The small subunit of bacterial acetolactate synthase posed a mixed chemical problem. Its site combined an exposed strand edge, whose backbone needed hydrogen-bond partners, with a helix rich in small side chains and a sheet where nonpolar and charged residues lay close together.

The target sequence was: MSALSHPPRHTLSLIVENRPGVLARVSSCLARRGFNIHSLAVGPTIDPGLSRITVVVESEKIEQVKKQLHKLINVIRIFELEPSKAVERETMLIRVATTPSARTEAIEVANIFKANVVDVGYNSLTFEVTGRPAKLNDLIELLRPFGVVELVKSGRIAIGRAAKSKPARIRAVG

The starting 65-residue minibinder was: SFEAAYKEALEAAEIIAKFNKSDDVIINISVLDENGRLKYLFAFEFDKDGKLIKETANIDFSKLQ

Here is the predicted structure of the unmutated complex.
């Protein structure tokens, strides 16, 4: 038995056919088999017939997850992205309670994290911020003393990091 | 469209919630535009029986400032 309370999280990037029902099929494939889906993000690719689904799944058997996903006719390619080799981002909307006297302090905290004010209420401010998961968690903790009224985060998106110098050609496939 | 994306997102969330019956769960589904920016965000809260309790987010980012 694992000493951890949760299986490790894996980020998968799926290239899928852009057809109705593909998101549901991916979700069903994983959920029915007990693979815990942490988040889903869907977007277009440069090919209009293809979409990218970024799935964060918790599993100790990631190779089985990939095998099951490959059985889906609409799944074209699957990439597993390691955090050290990927750029990862989430977007958050966070509303905090403010008084007029505390409003400036909340904005100053949010500005350090480059968050944008997207809604102003009589007794609240709502910020939008995009960043690495750890950055967002830090902002949440710094805003908590004001009173977090509401918080919504997107699912994680990720792309493999680019080569920082000219790559060796002997491993290229074409 | 927002409505088509909402229907697909809800369907996926209901499937995930159907198989996760131990606790209340919030399932977030993000839809991105061609620039990789968040276009739509849906968040659905389900009870332990897989019943939708409320929609904690239904956001079309093109309508935000």

Binder S30 and L32, in strand 1, paired with the backbone of target L40 and V42, while binder helix 1 lay against the target helix. All structures and outcomes here were computational predictions, untested by experiment. Mutations always refer to the binder, and each variant was compared with its parent, the best design up to that point.

## Variant 1: A57K

A57, in binder strand 3, rested against target V152. Lysine there was predicted to destabilize the complex. It kept that contact and added a salt bridge to target E150, so the contacts did not explain the loss.

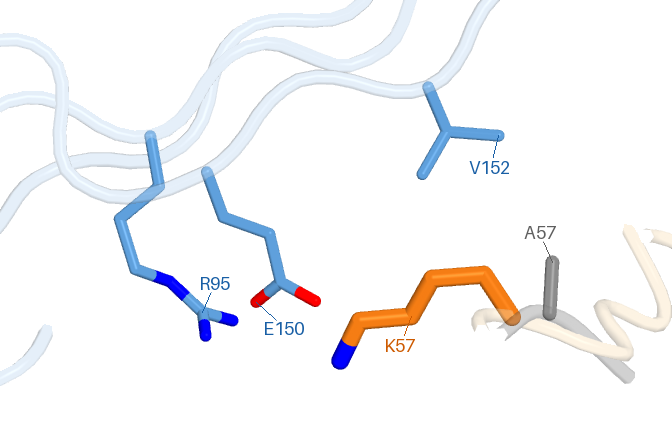
A57K near target R95, E150 and V152, with the old side chain gray, the new one orange and target residues blue. Throughout, dashed lines are the polar contacts of just the one model drawn; the text follows the consensus of the predictions, so the two can differ.

## Variant 2: I15T/F19K/L38N

In helix 1, binder I15 touched target A24, S27 and S28, and binder F19 covered target A31 and R32. Binder loop residue L38 met target T91 and S154. Predicted affinity was lower, and the binder could not be placed reliably. Making three nonpolar contact residues polar probably cost packing, though none was tested separately.

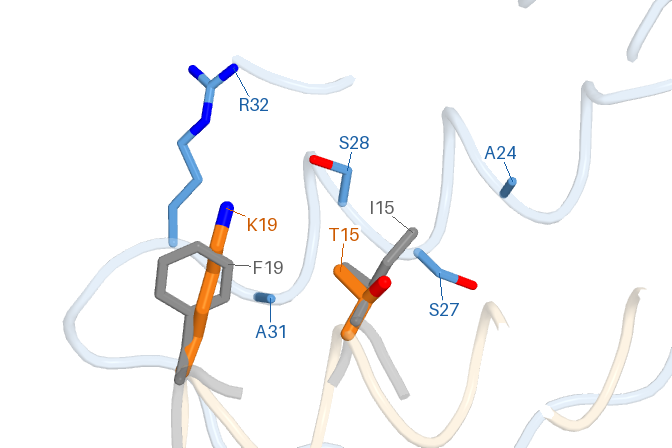
I15T/F19K beside target A24, S27, S28, A31 and R32.

## Variant 3: L41K

L41, in binder strand 2, lay across target V152, K153 and S154. The mutation was predicted to be highly deleterious. No dependable binding arrangement emerged. Leucine probably supplied a close nonpolar fit, whereas lysine would have brought a charge that is costly to bury.

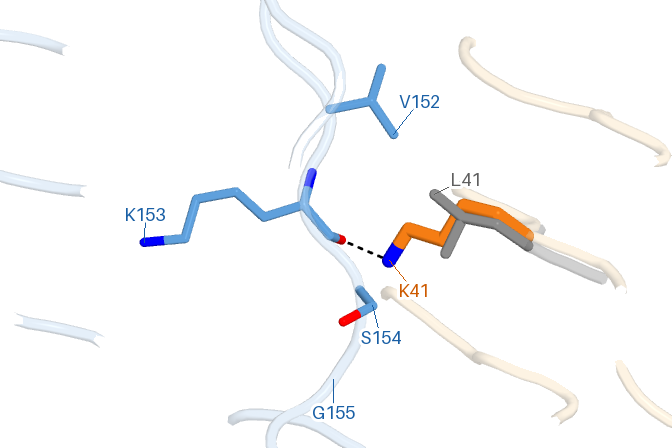
L41K with target V152, K153, S154 and G155.

## Variant 4: I29F/L32W/E34L/L41D

Binder I29 contacted target L40, and binder L32 sat against target V42, G43 and I157. Binder loop residue E34 grazed target P44, while binder L41 covered target V152 to S154. This variant was predicted to bind more weakly. The phenylalanine additionally reached target L23 and the new leucine met target P44, but tryptophan packed only against target I157 and aspartate only against target S154. Those losses may have outweighed the gains.

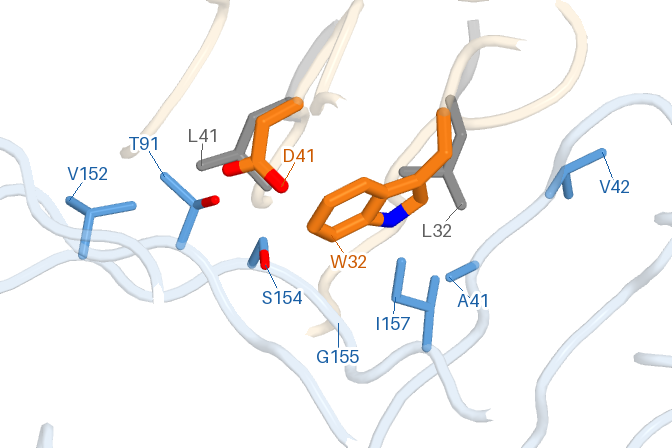
L32W/L41D among target V42, V152, S154 and I157.

## Variant 5: A9M/A12S/F19M/L38Q

In helix 1, binder A9 brushed target L23 and binder A12 rested on it. Binder F19 covered target A31 and R32, and binder L38 met target T91 and S154. The combination was predicted to be harmful. Both methionines made contacts and glutamine hydrogen-bonded to target S154, but binder E11 left target A24, and binder I59 and F61 left target L93. The binder may have shifted unfavorably.

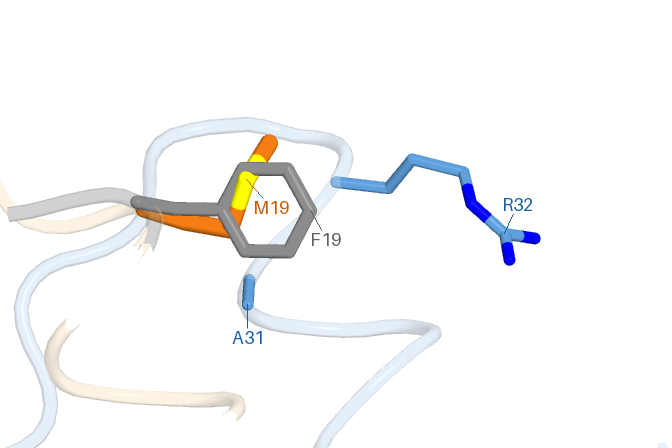
F19M against target A31 and R32.

## Variant 6: E11D/L32I/L41F

Binder E11 touched target A24 from helix 1, binder L32 paired with target V42, and binder L41 lay on target V152 to S154. Together the mutations were predicted to destabilize the complex, and its geometry became uncertain. Each preserved charge or nonpolar character, which suggested that length or shape mattered at one or more positions.

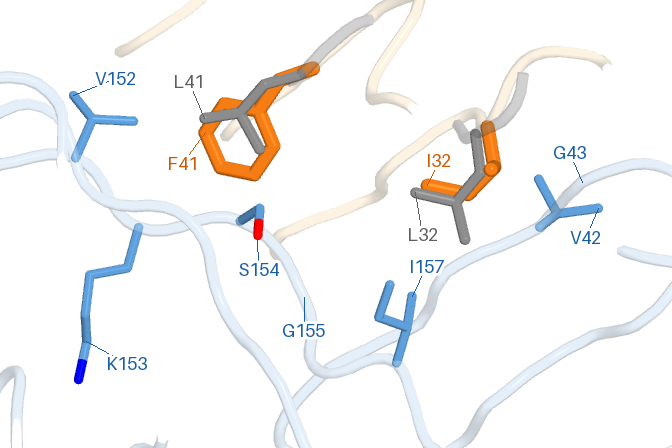
L32I/L41F near target V42, G43, V152, S154 and I157.

## Variant 7: N28K/F61R/Q65N

N28, in binder strand 1, hydrogen-bonded to the backbone of target K153. In the binder's terminal loop, F61 touched target L93 and Q65 had no lasting contact. The variant was predicted to bind more tightly and became the parent.

Binder K28 kept the bond to target K153, packed against that residue and paired with the backbone of target L40. Binder R61 formed a salt bridge with target E128, and binder N65 made a backbone hydrogen bond with target V118. Any of these could have contributed.

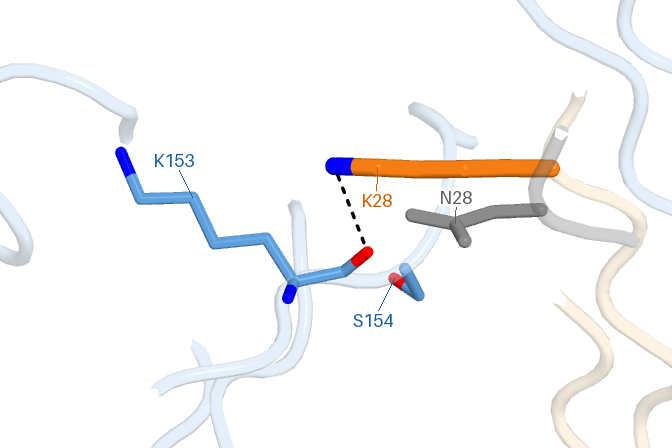
N28K beside target K153 and S154.

## Variant 8: F19L

Binder F19 lay over target A31 and R32. With leucine, predicted affinity was lower. The same two residues were still contacted, so the broad aromatic ring probably covered the alanine and the arginine's long side chain better.

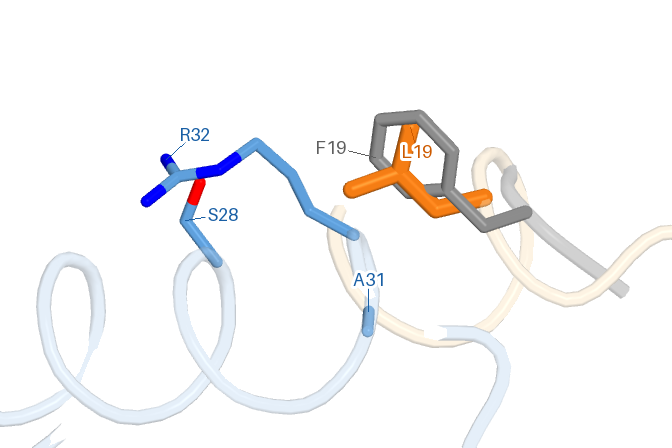
F19L with target S28, A31 and R32.

## Variant 9: K28S/T56I/R61F/N65Q

Binder K28 engaged target L40 and K153, and binder T56, in strand 3, skimmed target V152. Binder R61 and N65 held target E128 and V118, respectively. The set was predicted to be deleterious. Serine bonded to the backbone of target G155 instead, and the loop lost its salt bridge and backbone bond. Giving up the recently gained contacts was the likely cause.

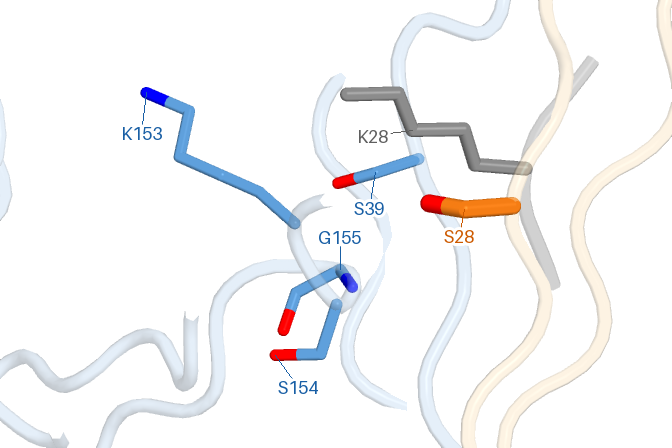
K28S near target S39, K153, S154 and G155.

## Variant 10: V25Y

V25, early in binder strand 1, had no persistent contact with the target. Tyrosine was predicted to stabilize the complex and was carried forward. It hydrogen-bonded to the backbone of target I37, while binder I27 gained packing against that residue and binder I16 against target A31. The longer side chain apparently reached a polar group that valine could not use.

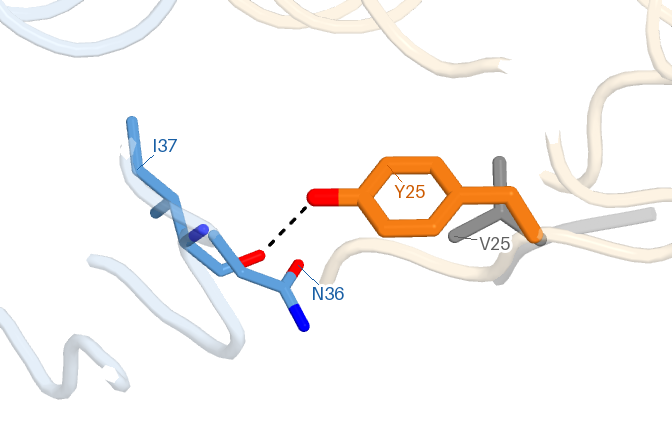
V25Y beside target N36 and I37.

## Variant 11: E8N/I16T/I27L/T56I

In helix 1, binder E8 grazed target P20 and L23, and binder I16 contacted target S27, A31 and I37. Binder I27 also touched target I37, while binder T56 now had no stable partner. The mutations were predicted to be beneficial, and all four entered the parent.

Threonine kept only target A31, leucine retained target I37, and the other two made little or no contact. Binder I15 also lost target A24 and S27. The contacts thus offered no clear explanation for the gain.

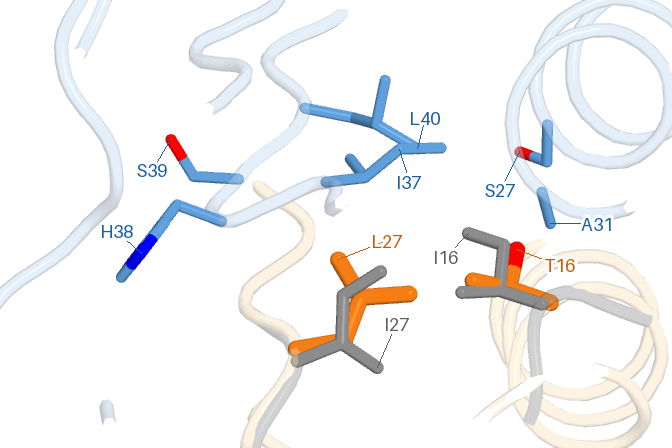
I16T/I27L among target S27, A31, I37 and L40.

## Variant 12: K28I/R37Y/A57W

Binder K28 bonded to target L40 and K153, binder loop residue R37 had no regular partner, and binder A57 now only brushed target V152. Predicted affinity was far lower. Tryptophan met target V152 and tyrosine stayed unengaged. Isoleucine kept the strand pairing but lost the bond to target K153, a plausible but unisolated cause.

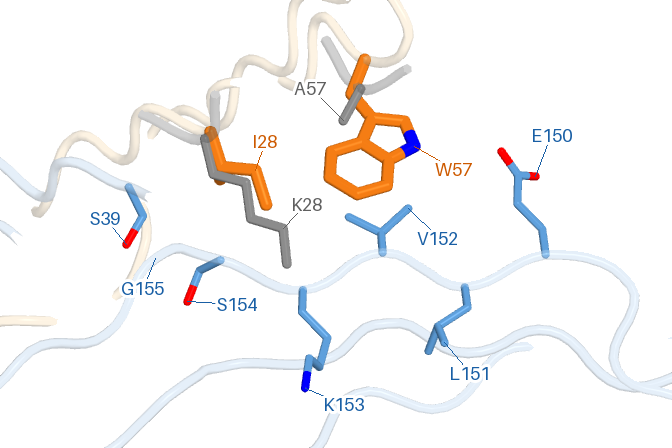
K28I/A57W near target S39, E150, V152, K153 and S154.

## Variant 13: S30E

Binder S30 paired with target L40 and V42, touched target A41 and hydrogen-bonded to the backbone of target G155. Glutamate was predicted to destabilize the complex severely, leaving no trustworthy placement. A longer, charged side chain probably could not fit where serine had bridged two target segments.

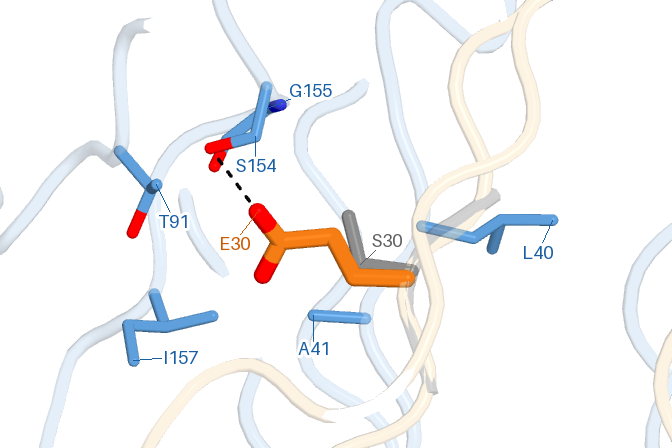
S30E among target L40, A41, S154 and G155.

## Variant 14: Y25F

Binder Y25 hydrogen-bonded to the backbone of target I37. Removing its hydroxyl was predicted to be harmful. Phenylalanine made only glancing contact with target N36 and I37, suggesting that the ring served largely to position the hydroxyl.

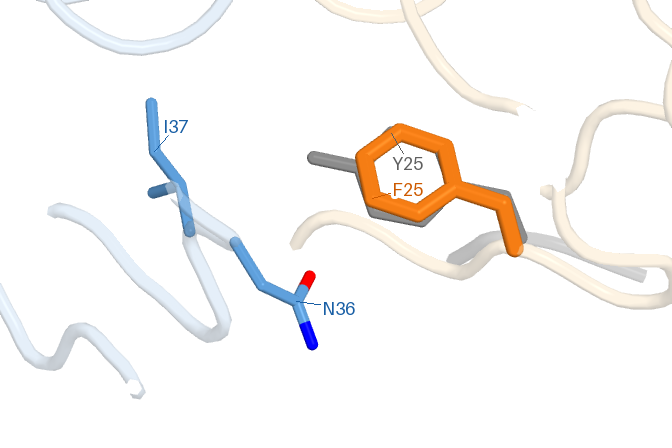
Y25F next to target N36 and I37.

## Variant 15: T16V/S30H/L41D

Binder T16 touched target A31, binder S30 linked target L40, V42 and G155, and binder L41 covered target V152 and S154. The variant was predicted to bind much more weakly, and its position could not be resolved. Crowding by histidine and burial of aspartate were both plausible causes.

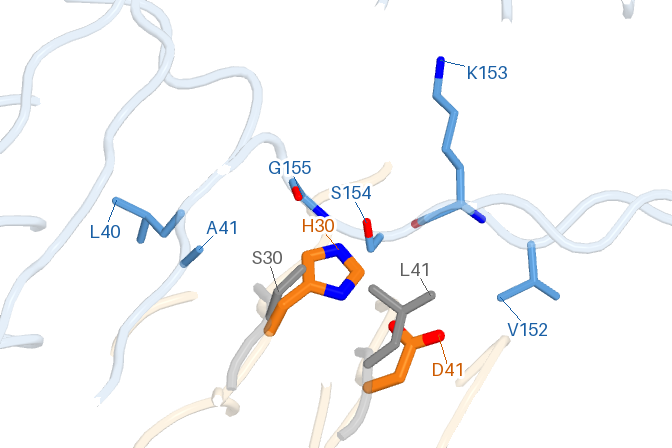
S30H/L41D with target L40, A41, V152, S154 and G155.

## Variant 16: Y25P

In the parent, binder Y25 reached the backbone of target I37. Proline was predicted to be strongly deleterious. It made no sustained target contact, and binder K28 lost its bond to target K153. Besides removing the hydroxyl, proline may have distorted strand 1, since it restricts the backbone and lacks an amide hydrogen.

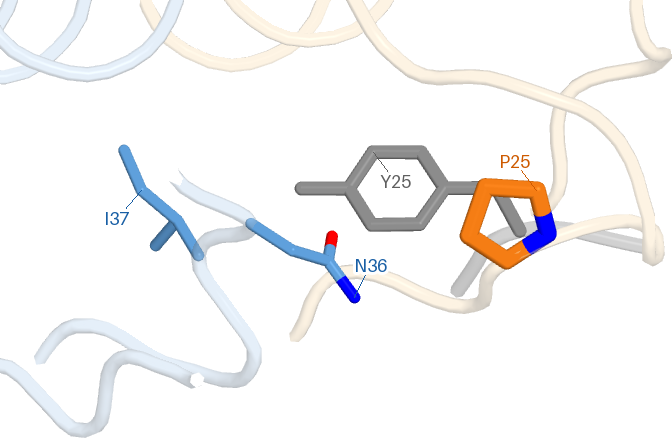
Y25P near target N36 and I37.

## Variant 17: F19Y/A57P/R61K/L64Y

Binder F19 covered target A31 and R32, and binder A57 skimmed target V152. In the terminal loop, binder R61 paired with target E128 and binder L64 touched target L93 and V118. The combination was predicted to be very harmful. Binder Y19 and K61 kept their partners, but binder Y64 lost target L93 and proline made no lasting contact. Proline may also have disrupted strand 3.

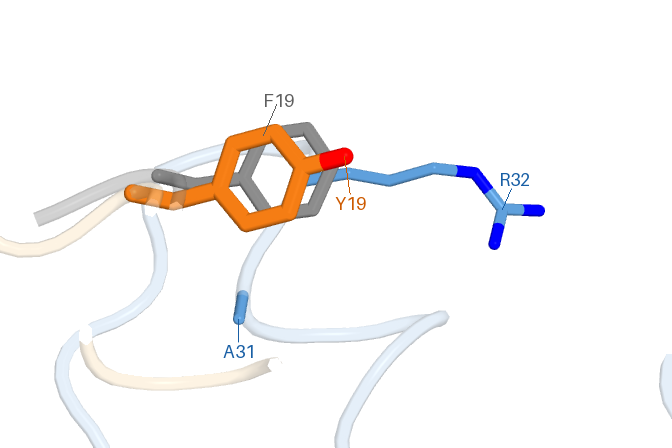
F19Y against target A31 and R32.

## Variant 18: D24S/I26V/I59V/R61V

Binder loop residue D24 lacked a consistent partner, and binder I26 grazed target H38. Binder I59, in strand 3, touched target L93, and binder R61 paired with target E128. The changes were predicted to be roughly neutral, and the parent was retained. Binder V59 and V61 scarcely reached those partners, while binder L38 regained target S154. The salt bridge therefore seemed dispensable, at least in this combination.

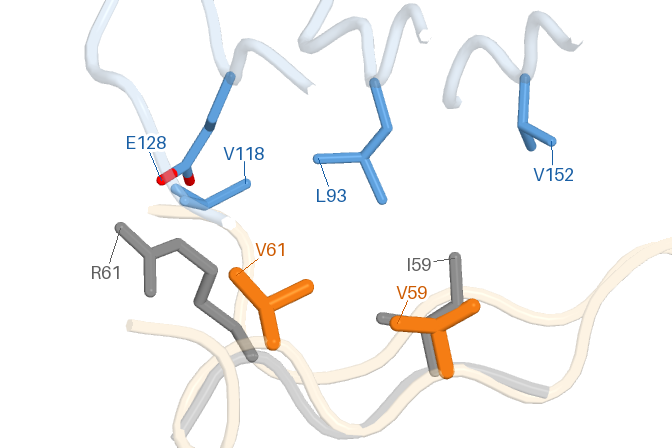
I59V/R61V near target L93, V118, E128 and V152.

## Variant 19: K28F

Binder K28 paired with target L40, bonded to the backbone of target K153 and lay against target K153 and G155. With phenylalanine, predicted affinity was much lower. Strand pairing extended to target H38, but the ring lay on target H38 and S39, and the bond to target K153 vanished. The binder's terminal loop also lost packing. Lysine had probably helped hold both target segments together against the binder.

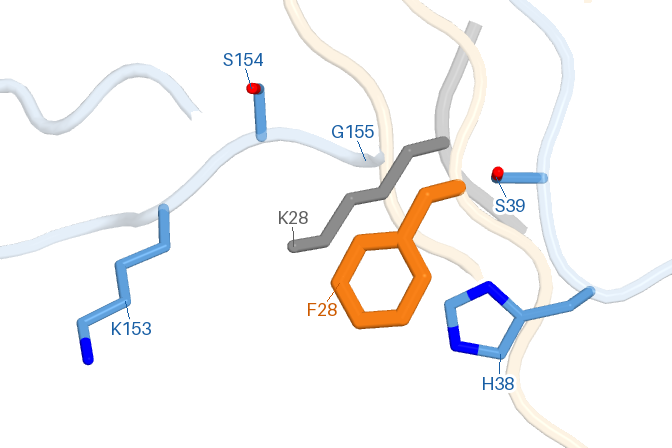
K28F among target H38, S39, K153 and G155.

## What the predictions favored

The best design was variant 11, which carried E8N/I16T/V25Y/I27L/N28K/T56I/F61R/Q65N and was predicted to bind far more tightly than the start.

Its sequence was: SFEAAYKNALEAAEITAKFNKSDDYILKISVLDENGRLKYLFAFEFDKDGKLIKEIANIDRSKLN

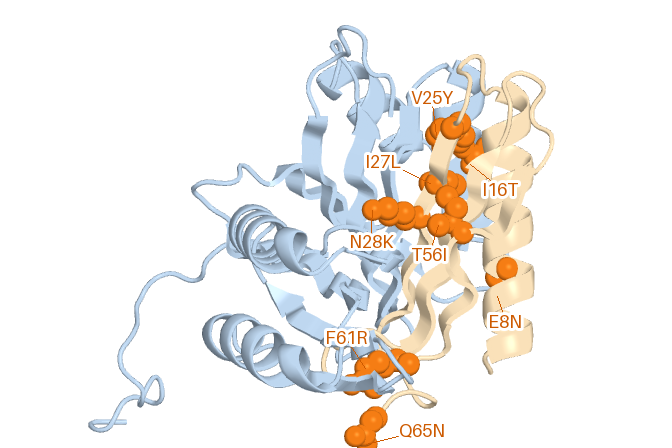
The final complex, with the target pale blue, the binder pale orange and side chains that differ from the start as orange spheres.

The predictions favored a binder whose strand 1 paired with target L40 and V42 through positions 28, 30 and 32, while its side chains reached other target backbone groups. Single mutations supported hydroxyl-bearing tyrosine at binder position 25, lysine over phenylalanine at 28 and small serine over glutamate at 30. On the flanks, they favored phenylalanine at 19 against target A31 and R32, and leucine at 41 against target V152 and S154. Support for leucine at 32 and for the terminal loop's contacts with target L93 and V118 came only from combined mutations, and arginine at 61 appeared optional.

The predictions argued against charge at binder position 41, large or charged residues at 30, nonpolar replacements at 28 and proline in the strands. An added salt bridge or extra packing did not by itself ensure higher predicted affinity.